Minibinder replacements against an Acidobacteriota cytochrome c domain-containing protein

The target was a cytochrome c domain-containing protein from Acidobacteriota, or possibly one domain of it.

Target sequence: MQFARVLILILVFLESAGAQTAQRGGTSAPAPQRGGAPAPARGGAASSGRVYANLGQLMKGILYPNSNVIFAAQNQNPAEVKPAQDPATATDPLASTYGKWEAVENSALALSEAASLLLVPGRRCANGRPVPLQNPDWPKFVQGLREAGMTVYKAAQSKDQDKIIDAADVLTTACANCHDKYREKTNLADRCQ

Starting binder sequence: QKYSLKDLVELGVMTPEEAERQSRRFKRKSSSSSSSSGSIMFKFPEDGRFYAFDFSTGEIKRI

This is the structural model for those sequences.
């Protein structure tokens, strides 16, 4: 019994050393698409994926925490943030293992990457209504968020707090464009949040 | 209703040092003849919501 378990562990390590063959399957990128053939405009352009969260949960779980890091950088220079006493367990990203300006860069990228989640078919608002993906301004607002995240990312790379403050204003505008249209409706039943 | 940076400090949403920095930043931007109005994000104490203060209008808006 003990020898069989040890042999399995050894084989797993040996297979990891030869894993470059297994990586071939995960990198199925046929060169033929490099030939410039017109790509279909459907299916692959929409974010495909299984929905697990409603819109409100995405806002609270992903967009809010990452925006909070960026807005905190307006108030305190990230370079001057003291690391937590135990950075590996810190709950403040600015004081964590990947802290300071790196936390701001990663938070900006998280916003840009997470923007695609707002385009996944089948997502619902917190009140159970479908996210209105068919409205032409929805994907425009989502693209605005993605671009705002990249603007903040570039500002964070400069390590200049004044540039982060200017970029955070761009992010604020992107958030407000969507929130004003879909969250701030007078009739609560019409809100998508 | 219109607010000033002094009001924001009194409300506890901004330190005097932050307000002074933002005042200098806004003055630099407004002295550029092509600059648009700016805003700054803040939170009220014990409120996790984001708010924007618009320097040109003095208005506060939830984001």
């Amino acid at each position: 019994m003990q020898f069989a378990r040890v042999l399995i562990l050894i084989l797993v390590f040996l297979e990891s050393a030869g894993a470059q063959t297994a990586q071939r399957g995960g990198t199925s990128a046929p060169a033929p698409q490099r030939g410039g053939a017109p790509a279909p405009a459907r299916g692959g352009a929409a974010s495909s994926g299984r929905v697990y969260a409603n819109l409100g949960q995405l806002m609270k779980g992903i967009l809010y925490p990452n925006s909070n890091v960026i807005f905190a950088a307006q108030n305190q220079n990230p370079a001057e943030v003291k690391p937590a006493q135990d950075p590996a367990t810190a709950t403040d990203p600015l004081a964590s293992t990947y802290g300071k300006w790196e936390a701001v860069e990663n938070s900006a990228l998280a916003l840009s990457e997470a923007a695609s989640l707002l385009l996944v078919p089948g997502r619902r608002c917190a009140n159970g209504r479908p996210v209105p993906l068919q409205n032409p301004d929805w994907p425009k607002f989502v693209q605005g968020l993605r671009e705002a995240g990249m603007t903040v990312y570039k500002a964070a790379q400069s390590k200049d707090q004044d540039k982060i403050i200017d970029a955070a204003d761009v992010l604020t505008t992107a958030c407000a464009n969507c929130h004003d249209k879909y969250r701030e409706k007078t009739n609560l039943a019409d809100r998508c949040q | 209703q219109k607010y000033s940076l002094k009001d924001l400090v009194e409300l506890g949403v901004m330190t005097p040092e932050e307000a002074e920095r933002q005042s200098r930043r806004f003055k630099r931007k407004s002295s550029s003849s092509s600059s648009s109005s700016g805003s700054i994000m803040f939170k009220f104490p014990e409120d996790g919501r984001f708010y924007a203060f618009d320097f040109s209008t003095g208005e506060i808006k939830r984001i």

All structures and binding effects described here were predicted by computation, and none was measured.

Round 1. Q22I, in the binder's second helix, left predicted binding about the same. The glutamine had only grazed target I165, and the isoleucine only grazed target N75, so little was lost or gained there. The starting design remained the current lead.

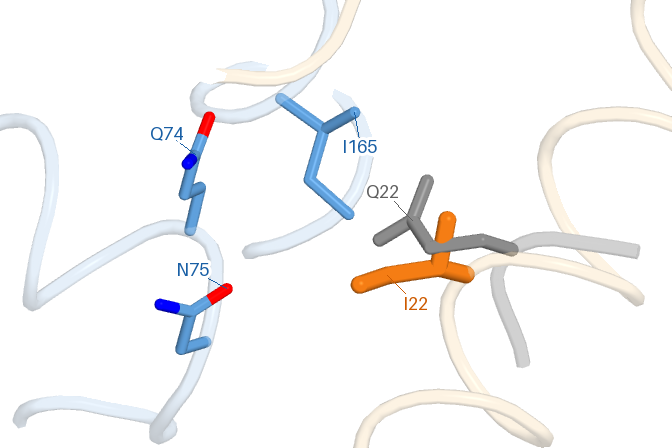
Q22I near target Q74, N75 and I165, with the old side chain gray, the new one orange and target residues blue. Throughout, dashed lines are the polar contacts of just the one model drawn; a bond that most other predictions lack is treated as absent in the text.

Round 2. A52P, in the binder's second strand, was predicted to diminish binding severely and was dropped. The alanine had scarcely reached target T172, yet the variant could not be placed reliably on the target. Proline lacks a backbone amide hydrogen and may have disrupted the strand.

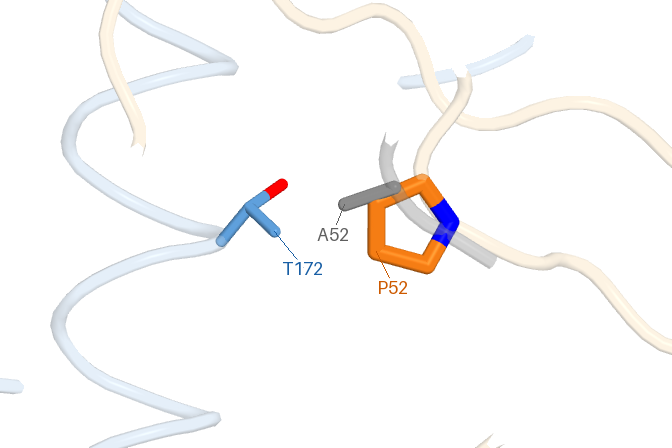
A52P beside target T172.

Round 3. With R21F, in the second helix, predicted affinity rose. The arginine had only brushed target Q74, N75, Q161 and I165, whereas the phenylalanine packed against Q161 and I165, a patch that apparently suited a nonpolar ring. Binder Q22 also gained hydrogen bonds to target N75 and the Q74 backbone, and binder R25 to the backbone of target D162. This design became the current lead.

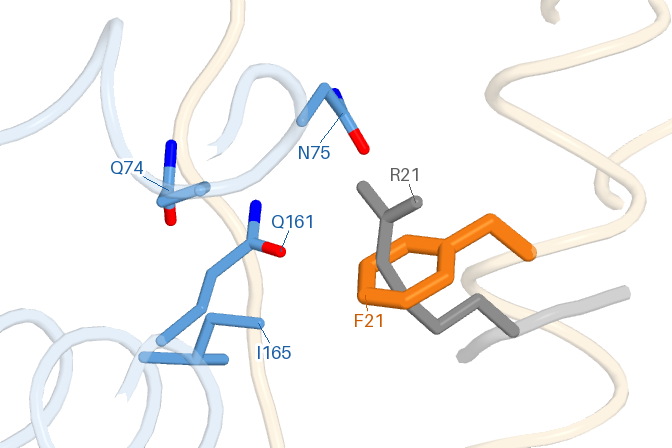
R21F with target Q74, N75, Q161 and I165.

Round 4. The loop replacement K43E made the modelled interaction weaker and was not kept. The lysine had hydrogen-bonded to target Y64 and N68, but the glutamate bonded only to Y64. Binder S39 also lost its hydrogen bond to target D169. These losses seemed to outweigh extra packing by binder M41 and I63.

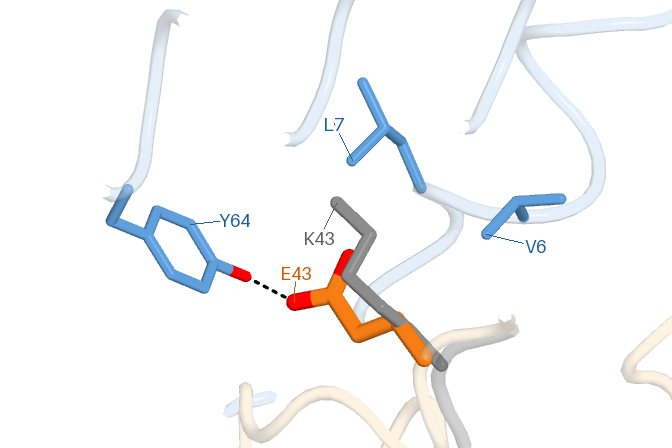
K43E near target V6, L7 and Y64, with the old binder laid onto the new pose.

Round 5. Q22L gave a poorer predicted binder than the current lead. Since round 3, the glutamine had hydrogen-bonded to target N75 and the Q74 backbone, which a leucine side chain cannot do. Packing between binder R62 and target R183 also disappeared. The isoleucine of round 1 had probably been tolerated because those hydrogen bonds were not yet there to lose.

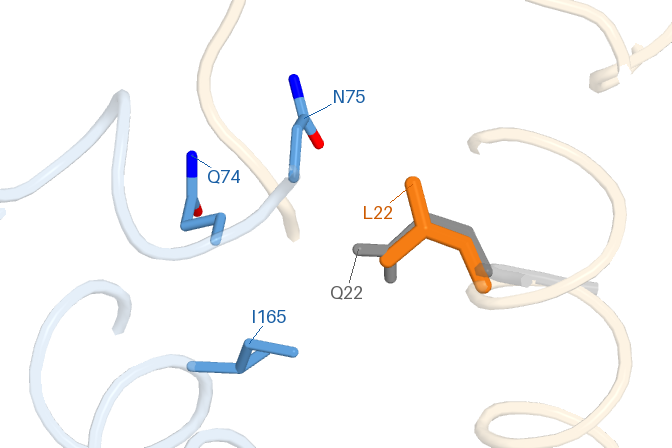
Q22L with target Q74, N75 and I165.

Round 6. K29R, in the second helix, made no appreciable difference to predicted affinity, and the lysine stayed. It had formed salt bridges with target D162 and D166, while the arginine paired with D166 alone. Keeping a positive charge beside this acidic patch was apparently enough.

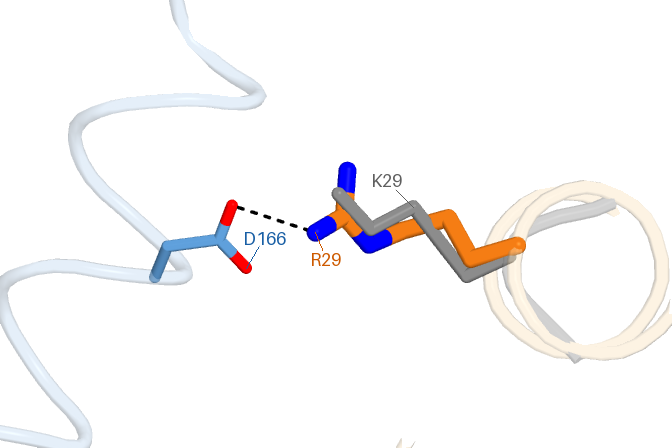
K29R beside target D166, with the old binder laid onto the new pose.

Round 7. Predicted binding was weaker with the loop replacement F50Y, which was set aside. The phenylalanine had nestled against target Y64, S67, N68 and F71. The tyrosine lost the S67 contact, and binder K43 lost its hydrogen bonds to target Y64 and N68, suggesting that the added hydroxyl disturbed a close fit.

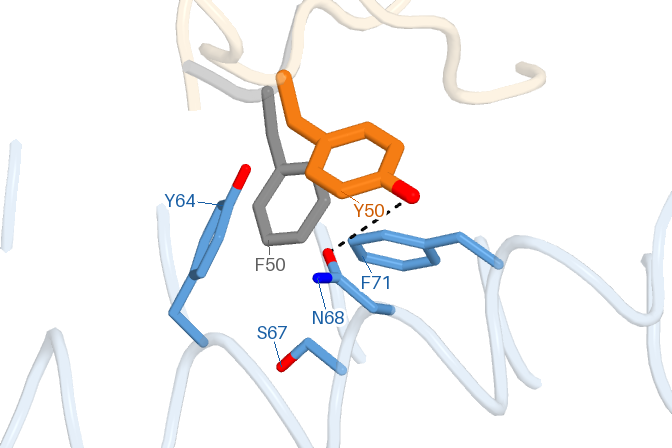
F50Y among target Y64, S67, N68 and F71.

Round 8. I63D, at the binder's C-terminus, made predicted affinity fall steeply and was discarded. The isoleucine had rested against target T172, with a backbone hydrogen bond to target R183. No dependable binding arrangement emerged for the variant. Aspartate probably removed useful nonpolar packing while bringing negative charge to an already acidic surface.

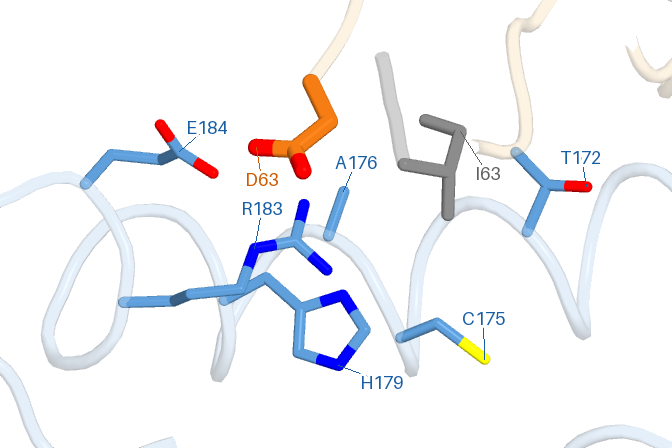
I63D near target T172, C175, A176, H179, R183 and E184, with the variant laid onto the earlier design's pose.

Round 9. M41L, in the binder's first strand, was predicted to diminish binding relative to the current lead. The leucine kept the methionine's contact with target F71 and its backbone hydrogen bond to target Q74, but not its packing against target T172. Binder E18 lost its packing against target N75, and binder Q22 lost its hydrogen bonds. The branched side chain may have shifted how the neighbouring helix sat.

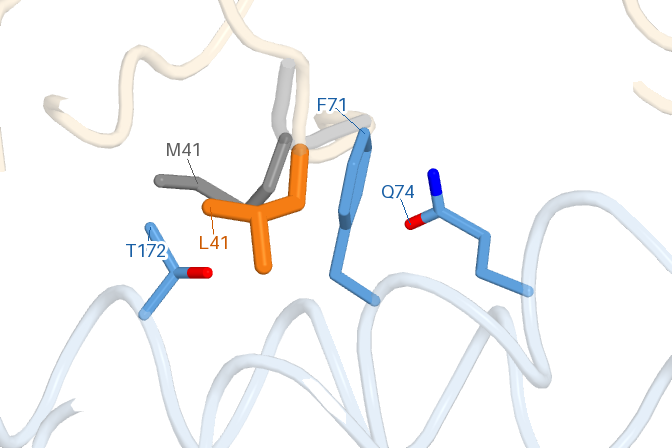
M41L with target F71, Q74 and T172.

Round 10. The modelled interaction was essentially unchanged by S37R, which was not adopted. Both serine and arginine made only glancing contact with target D169 from this loop, and the added charge produced no salt bridge.

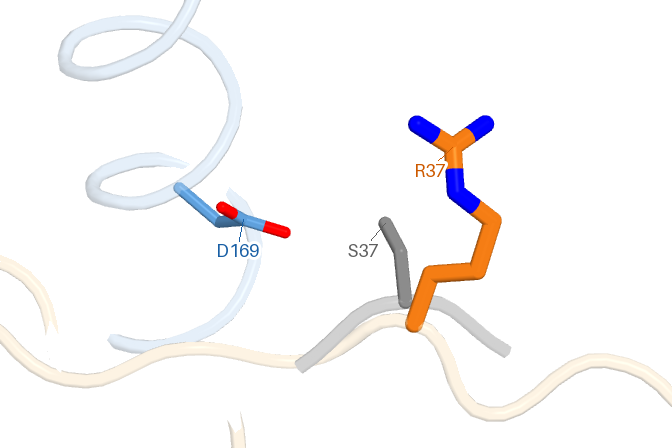
S37R beside target D169.

Round 11. M41F made a poorer predicted binder, so the current lead stood. The ring retained contact with target F71 and T172 and added Q74, A168 and D169. However, hydrogen bonds from binder S39 to target D169 and from binder K43 to target Y64 were lost. The extra bulk seemed to come at the expense of nearby polar contacts.

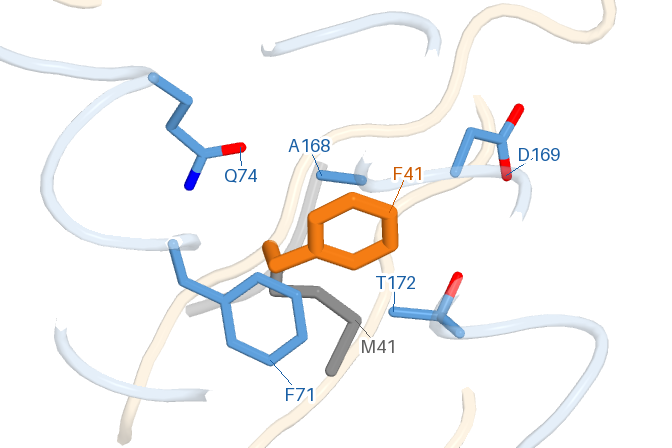
M41F among target F71, Q74, A168, D169 and T172.

Round 12. With S39Y, in the first strand, predicted binding was far weaker, and the serine was retained. Its side chain had hydrogen-bonded to target D169. The tyrosine instead lay against target D169 and T172, with only a backbone hydrogen bond to D169, and binder Q22 lost its bond to target N75. The site probably favored a small polar residue.

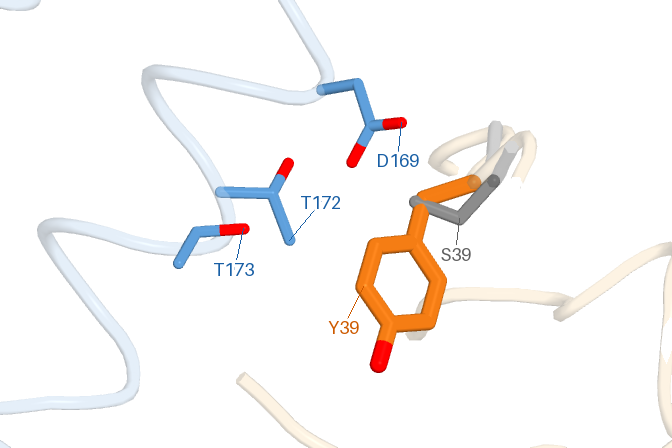
S39Y near target D169, T172 and T173, with the old binder laid onto the new pose.

Round 13. Predicted affinity fell with F50L, which was not carried forward. The leucine still met target Y64 and F71 but no longer packed against S67 or N68, and binder K43 again lost its hydrogen bonds. A smaller aliphatic group apparently filled the site less well than the flat ring.

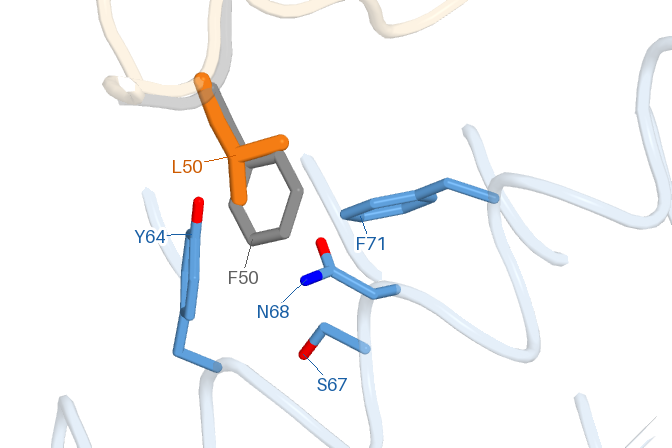
F50L among target Y64, S67, N68 and F71.

Round 14. M41A was predicted to boost binding, and it joined R21F in the current lead. The alanine gave up target T172 but kept the packing against target F71 and the backbone hydrogen bond to target Q74. Binder I63 now also reached target F71. Given the results for leucine and phenylalanine, a small side chain plausibly let the surfaces settle together without disturbing their polar contacts.

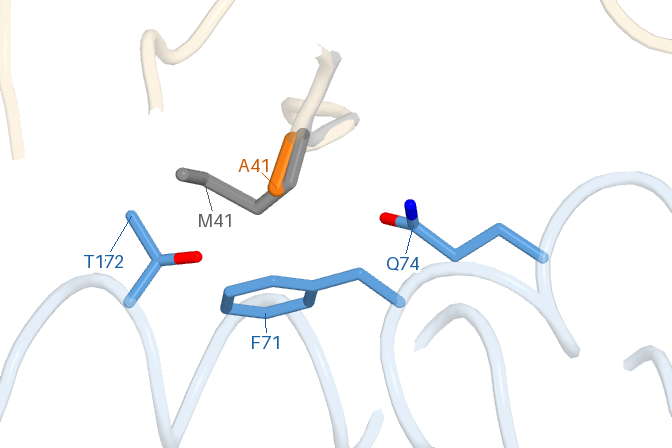
M41A near target F71, Q74 and T172, with the old binder laid onto the new pose.

Round 15. The modelled interaction got weaker with F50K, leaving the current lead in place. The lysine packed against target Y64 and F71 and hydrogen-bonded to S67, N68 and the Y64 backbone, while binder R62 gained a salt bridge to target E184. These gains apparently could not repay the loss of the ring and of the bond between binder K43 and target N68.

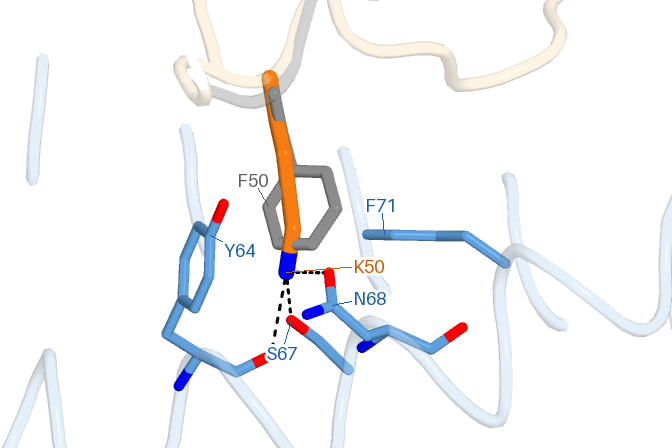
F50K among target Y64, S67, N68 and F71.

Round 16. R49K, in a binder loop, left predicted affinity about level and was not taken up. The arginine had hydrogen-bonded to target S16, whereas the lysine made no lasting target contact, suggesting that this bond contributed little.

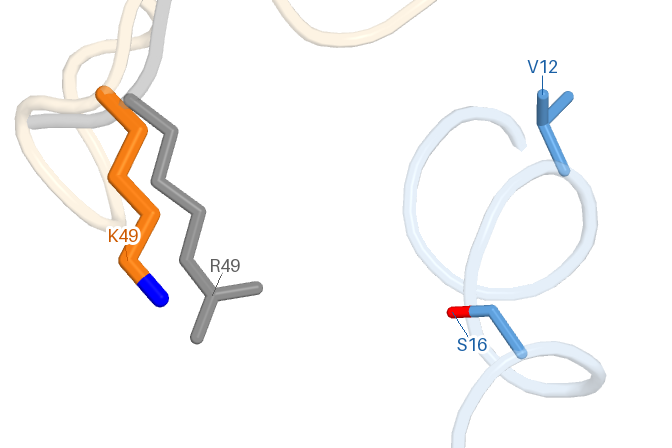
R49K near target V12 and S16.

The best design overall carried R21F and M41A and was a far better predicted binder than the starting design.

Final binder sequence: QKYSLKDLVELGVMTPEEAEFQSRRFKRKSSSSSSSSGSIAFKFPEDGRFYAFDFSTGEIKRI

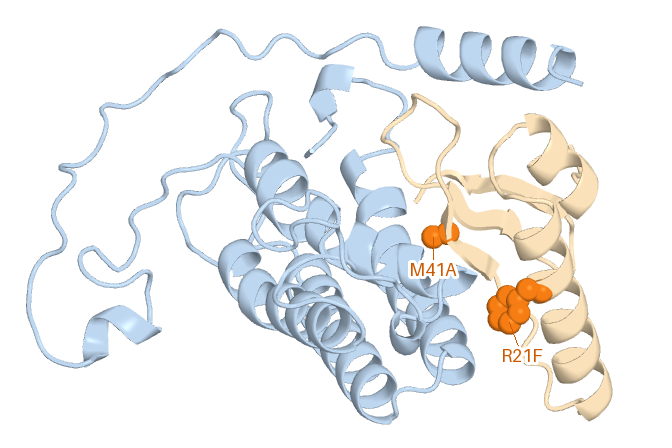
The whole final complex, with the target pale blue, the binder pale orange and the side chains changed by R21F and M41A as orange spheres.

For this target, the predictions favored phenylalanine at binder position 21, against target Q161 and I165, and at position 50, against target Y64, S67, N68 and F71. They also favored a small alanine at binder position 41, against target F71, and a nonpolar isoleucine at 63, against target F71 and T172. The preferred polar pairs were binder Q22 with target Q74 and N75, binder S39 with target D169, and binder K43 with target N68, a bond lost in every variant at positions 43 and 50. Positive side chains at binder positions 25, 28 and 29 complemented the acidic patch of target D162 and D166, although their charge was never removed to test its worth.

The predictions disfavored bulk at binder positions 39 and 41, acidic residues at 43 and 63, proline at 52, leucine in place of a hydrogen-bonded glutamine at 22, and every alternative tried at 50. Added contacts did not improve predicted binding when they came with the loss of existing hydrogen bonds.